How does a helix grip a run of β-strands where hydrophobic side chains lie among carboxylates and exposed backbone groups? It has to cover the nonpolar surface while compensating the polar groups for any water they lose. This site on the sporulation protein YabP, from a Clostridiales bacterium, poses that problem to a 70-residue minibinder.

Target sequence: MEKNRQGGQSNVVLLAREKLTASGIYEVTGFDEMQIEAKTAQGLLLIRGSGLHIESFDAESGELAMTGRVDGLVYTDREQKRGFLAGLLR

Starting binder: MSEKELRRANRIMFIFILIEQSEYLLGRAKENIEKGSLESLEEAKDLFEQIDRHLKRIKEDLKILIKDAQ

Modelled complex:
């Protein structure tokens, strides 16, 4: 019987490219001022930008709030190799 | 805030996030151990493996903060 880790819905709201909220976040796996990496119901989410800062994350609800200039949002179905992607993005 | 100050603040914030994630997982693991079925005990084992990875990352980031404070 399936009950844990059941696929949910992950939503992202980006306001003025400087405030972002997201739902359905299973785990924040990486974070610095240029990127945030998180596992979601819809795959691995990479948020790229500058001056990034997480304001709050609630592990139980899966709600994430952050600030900073957002340059891009990428979802992937599997873990990407960081070396390759990091080399293309500065 | 300077870029260096932001990096330090973010490292501290990530440590707090990893702690909160571990606390949530500990609660789930306790519930699974209380259930006591084989399936629940296997889930608790997996949750502790995830917590262990978080703790390792916390120690790595703390080591960096200590080095930078010297």
């Amino acid at each position: 019987m399936e009950k844990n880790r059941q696929g949910g819905q992950s939503n992202v709201v980006l306001l003025a490219r400087e405030k972002l909220t997201a739902s359905g976040i299973y785990e924040v796996t990486g974070f610095d001022e240029m990127q945030i990496e998180a596992k979601t119901a819809q795959g691995l989410l990479l948020i790229r930008g500058s001056g990034l800062h997480i304001e709050s994350f609630d592990a139980e609800s899966g709600e994430l709030a952050m600030t900073g200039r957002v340059d891009g949002l990428v979802y992937t179905d599997r873990e990407q190799k960081r070396g390759f992607l990091a080399g293309l993005l500065r | 805030m300077s870029e260096k100050e932001l990096r330090r603040a973010n490292r501290i914030m990530f440590i707090f996030i990893l702690i909160e994630q571990s606390e949530y997982l500990l609660g789930r693991a306790k519930e699974n151990i209380e259930k006591g079925s084989l399936e629940s005990l296997e889930e608790a084992k997996d949750l502790f493996e995830q917590i262990d990875r978080h703790l390792k990352r916390i120690k790595e980031d703390l080591k960096i903060l200590i080095k930078d404070a010297q």

All structures and effects described here are predictions from a model, and none has been checked by experiment. At the start, binder helix 1 lies across target Val28, Phe31, Ile54 and Phe57, while helix 2 reaches target Glu27 and Thr29.

Lys59Ile replaces a helix 2 residue that has no lasting contact with the target. The change is predicted to be harmless but brings no gain, and it is not kept. Isoleucine makes no steady contact either, which probably explains the tie, although binder Arg57 loses its hydrogen bond to the target Thr29 backbone.

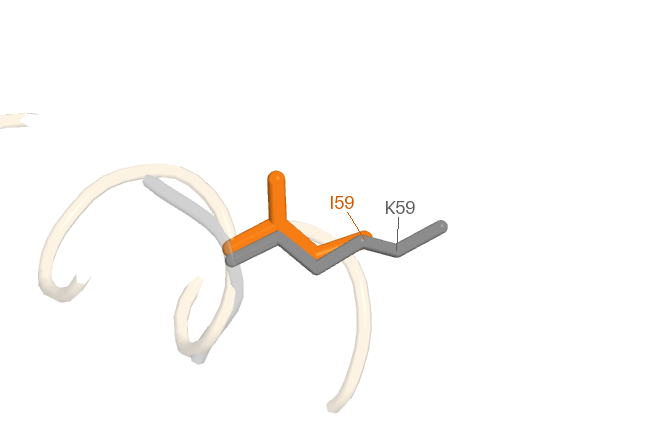
Lys59Ile is shown with the old side chain gray and the new one orange; target residues, blue in close-ups, are too distant to appear. Throughout, dashed lines are the polar contacts of just the one model drawn; the discussion ignores those that don't recur across predictions.

Gln21Glu/Glu39Ile alters both helices. Gln21 rests against target Glu27 and Phe57 and hydrogen-bonds to the Val28 backbone, whereas binder Glu39 has no regular partner on the target. The pair is expected to reduce affinity sharply, and no reliable binding arrangement emerges. A new carboxylate beside Glu27 is a plausible cause, but the replacements cannot be separated.

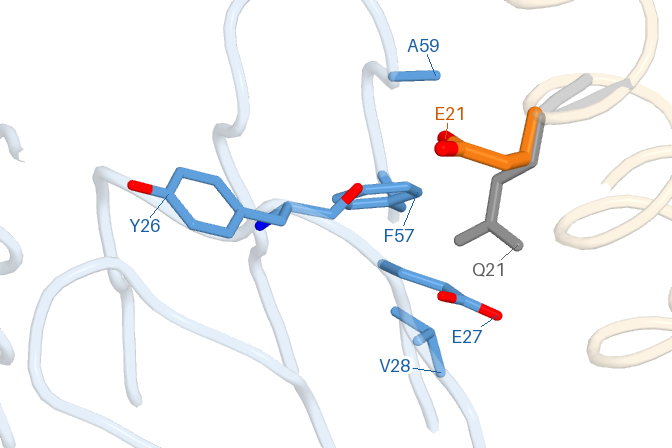
Gln21Glu is overlaid on the earlier pose beside target Tyr26, Glu27, Val28, Phe57 and Ala59.

Gln21Val/Gln50Asp changes the same glutamine along with Gln50, a hydrogen-bond partner of target Glu27. This variant is far inferior by the score and cannot be placed with confidence. Valine has no side-chain group for hydrogen bonding and aspartate may repel Glu27, so either could contribute.

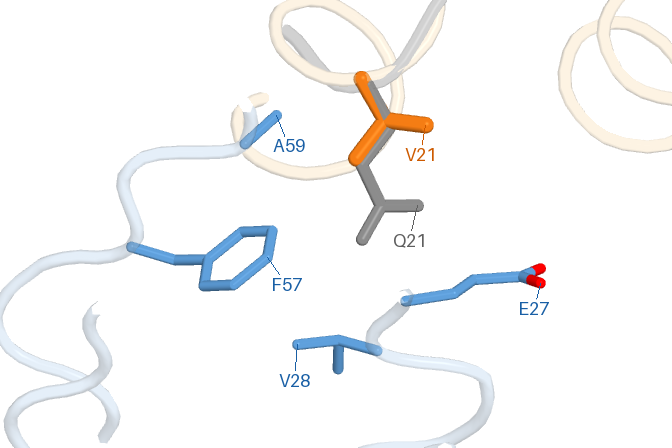
Gln21Val is superimposed on the earlier pose with target Glu27, Val28, Phe57 and Ala59.

Glu20Arg reverses the charge of a helix 1 residue that sits near target Asp58, touches Ala59 and hydrogen-bonds to its backbone. The replacement is predicted to be harmful. Arginine only grazes Ala59, the hydrogen bond disappears, and binder Met13 and Ile17 lose contact with target Ile54 and Phe57, respectively. These losses seem to outweigh any relief of charge repulsion.

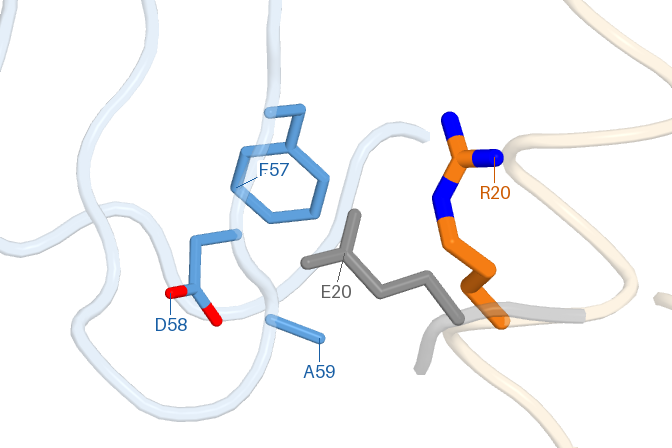
Glu20Arg appears beside target Phe57, Asp58 and Ala59.

Asn10Met/Glu20Trp revisits that position and also replaces Asn10, which lies against target Phe31 and hydrogen-bonds to His53 and the Leu52 backbone. Affinity is expected to fall greatly, and the binder's placement becomes uncertain. Exchanging two hydrogen-bonding residues for larger, mostly nonpolar ones may leave target backbone groups without partners.

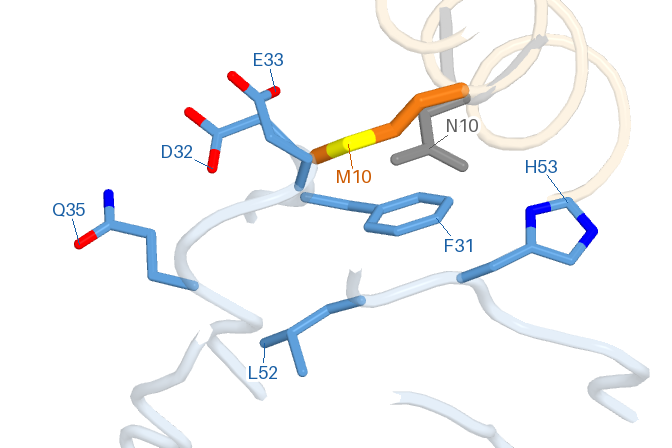
Asn10Met is laid onto the earlier pose near target Phe31, Asp32, Glu33, Leu52 and His53.

Ile17Met acts at the middle of helix 1, where isoleucine nestles among target Val28, Ile54 and Phe57. It is predicted to be very harmful, leaving no dependable model of the complex. Since both residues are hydrophobic, shape is the likely issue: a compact, β-branched side chain may fit where a longer, flexible one does not.

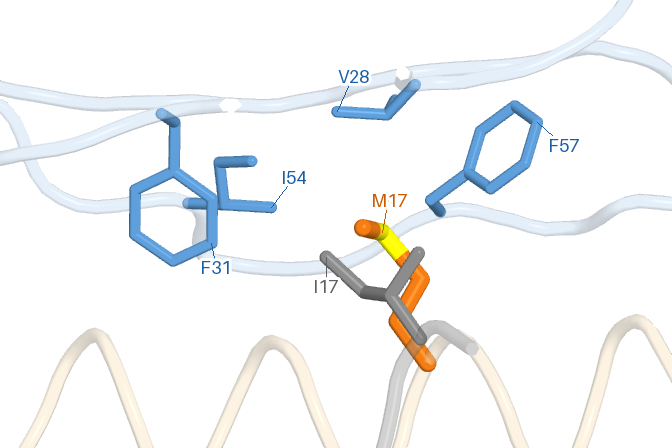
Ile17Met is shown among target Val28, Phe31, Ile54 and Phe57.

His54Lys replaces a helix 2 histidine that hydrogen-bonds to target Glu27. By the score the variant is about level with the starting design, which stays in place. Lysine forms a salt bridge with Glu27, but binder Gln50 and Arg57 lose their hydrogen bonds to the target, perhaps cancelling the benefit.

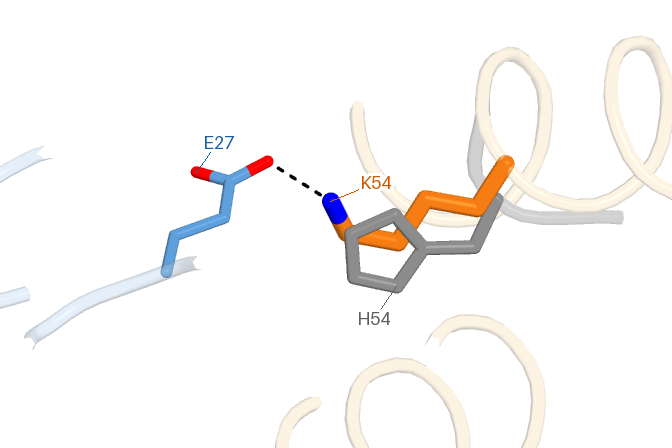
His54Lys is shown next to target Glu27.

In Leu6Phe/Arg57Ile, the original leucine contacts target Glu33 and Gly51, and the arginine bonds to the Thr29 backbone. The combination is much inferior by the score, with no trustworthy pose. The ring may crowd its neighbors, or the loss of arginine's charge and hydrogen bond may matter more.

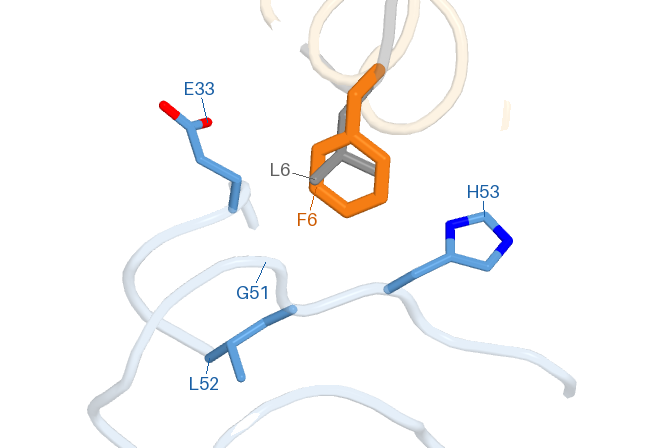
Leu6Phe is overlaid on the earlier pose with target Glu33, Gly51, Leu52 and His53.

Leu18Asn/Leu25Ala exchanges two helix 1 leucines, the first just brushing target Val28 and the second making no persistent contact. The pair is expected to enhance affinity and becomes the best design so far. Neither new residue gains a contact, so local interactions do not explain the result. Elsewhere, binder Arg53 and Arg57 form salt bridges with target Glu27 as Gln50 and His54 give up their hydrogen bonds to it, and binder Gln21 settles against Val28. The helices may have shifted subtly.

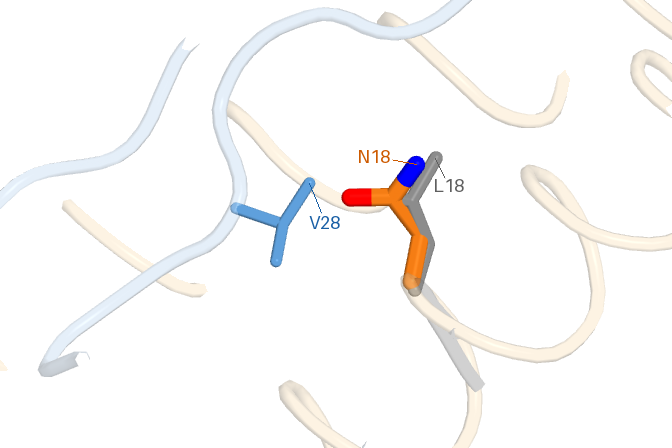
Leu18Asn appears with target Val28.

On this new background, Asn10Leu/Phe14Trp changes the asparagine that bonds to target Leu52 and His53 and the phenylalanine that covers target Val28 through Phe31. The variant is predicted to be severely harmful, and its binding mode is unresolved. Leucine cannot reproduce the amide's hydrogen bonds, and tryptophan may be too large; their shares of the loss are unknown.

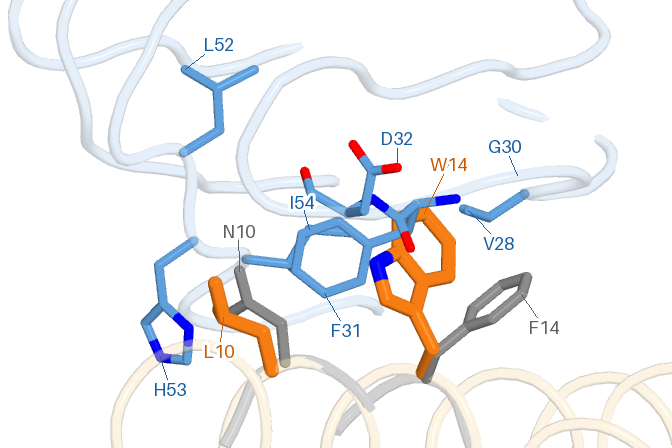
Asn10Leu/Phe14Trp is superimposed on the earlier pose near target Val28, Gly30, Phe31, Leu52 and His53.

Arg28Trp/Arg57Tyr replaces two binder arginines. Arg28 scarcely reaches target Lys3, while Arg57 now pairs with Glu27, leans on Thr29 and bonds to its backbone. A large drop in affinity is expected, and no convincing pose is found. Losing the Arg57 interactions is the more obvious explanation, although that replacement is not tested alone.

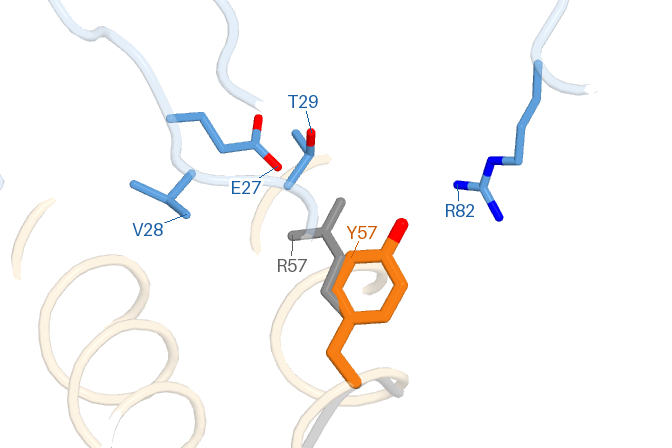
Arg57Tyr is laid onto the earlier pose beside target Glu27, Val28, Thr29 and Arg82.

His54Tyr changes a histidine that at this stage touches target Glu27 without a hydrogen bond. It is predicted to be helpful and is carried forward. Tyrosine both touches Glu27 and hydrogen-bonds to it, probably because its hydroxyl reaches farther. Binder Arg57 also moves its backbone hydrogen bond from target Thr29 to Val28.

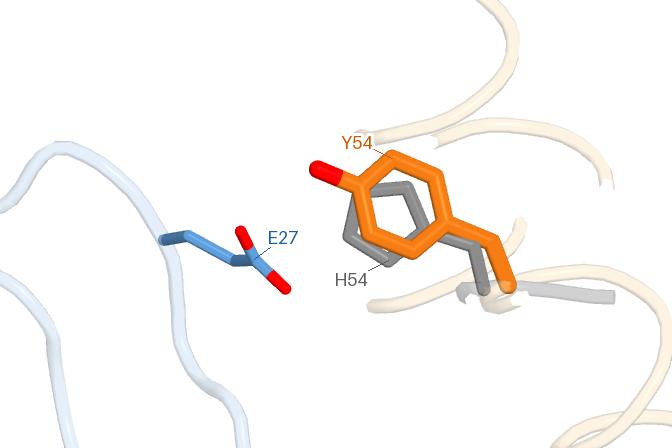
His54Tyr is shown beside target Glu27.

Arg53Lys shortens a positive helix 2 side chain lying near target Glu27 and the similarly positive Lys39. The replacement is predicted to be harmless, and the best design so far keeps arginine. Lysine makes a salt bridge with Glu27 but remains near Lys39, suggesting that the two cations face much the same balance of attraction and repulsion.

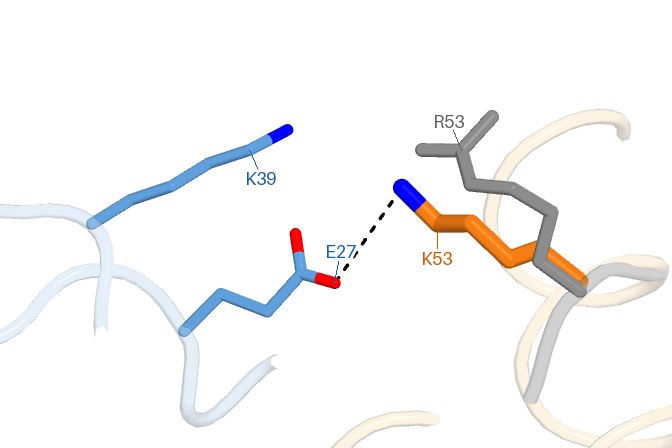
Arg53Lys appears with target Glu27 and Lys39.

Ala9Lys/Glu20Gln replaces an alanine in slight contact with target His53 and the glutamate that bonds to the Ala59 backbone beside Asp58. The variant is superior by the score, and both replacements are kept. Lys9 lies against His53, while Gln20 hydrogen-bonds to the backbones of both target Phe57 and Ala59. An amide can donate as well as accept hydrogen bonds and does not repel Asp58, which plausibly helps, though Lys9 may share the credit.

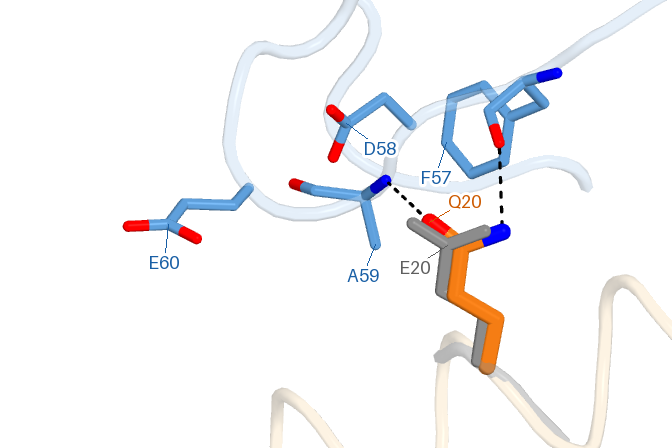
Glu20Gln is shown with target Phe57, Asp58, Ala59 and Glu60.

Gln21Tyr puts a ring in place of the glutamine that contacts target Glu27, Phe57 and the Val28 backbone. It is expected to reduce affinity greatly. Tyrosine keeps the backbone bond and the Glu27 contact but touches Val28 and Ala59 instead of Phe57. Its bulk may displace binder neighbors: Ile17 loses target Val28, Tyr24 loses Ala59, and Tyr54 loses its hydrogen bond to Glu27.

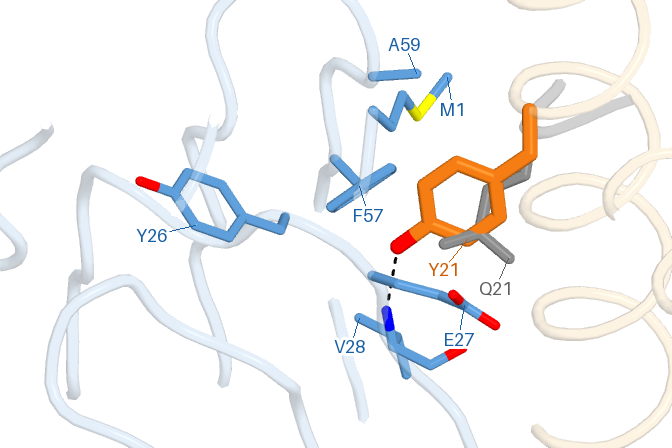
Gln21Tyr appears among target Met1, Tyr26, Glu27, Val28, Phe57 and Ala59.

Gln20Glu/Gln21His replaces adjacent glutamines that bond to the target backbone, the first at Phe57 and Ala59 and the second at Val28. The result is far inferior by the score. Glu20 loses the Phe57 bond and returns a negative charge to the vicinity of Asp58. His21 preserves its predecessor's contacts, but binder Tyr54 no longer hydrogen-bonds to target Glu27. This fits a preference for an amide at position 20 without clearing histidine of blame.

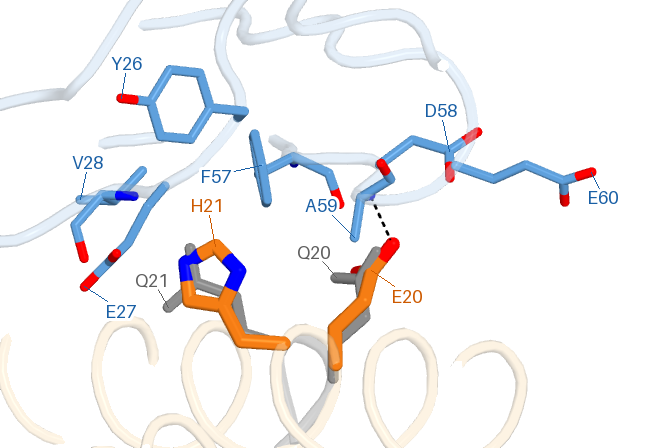
Gln20Glu/Gln21His is shown near target Glu27, Val28, Phe57, Asp58 and Ala59.

The best design overall carries Ala9Lys/Leu18Asn/Glu20Gln/Leu25Ala/His54Tyr. It is far superior to the start by the score, and its interface is predicted with confidence.

Final binder: MSEKELRRKNRIMFIFINIQQSEYALGRAKENIEKGSLESLEEAKDLFEQIDRYLKRIKEDLKILIKDAQ

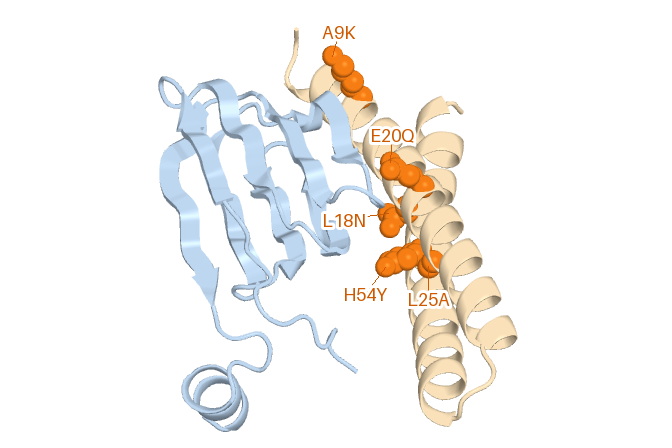
The final complex shows the target in pale blue and the binder in pale orange, with side chains that differ from the start as orange spheres.

Against this target, the predictions favor a closely fitted hydrophobic center flanked by amides. Binder Met13, Phe14 and Ile17 cover target Val28, Phe31, Ile54 and Phe57, with isoleucine strongly preferred to methionine at position 17, while binder Leu6 and Tyr24 extend the contact at either end. The neutral amides of Asn10, Gln20 and Gln21 supply hydrogen bonds to the target backbone. On helix 2, the favored arrangement surrounds target Glu27 with cations and donors: arginine or lysine at 53, tyrosine at 54 and arginine at 57.

The predictions disfavor arginine at binder position 20 and tyrosine at 21. With less certainty, because the evidence comes from paired replacements, they also argue against acids beside target Glu27 or Asp58, nonpolar residues at binder position 10, extra bulk at 6 or 14, and removal of Arg57.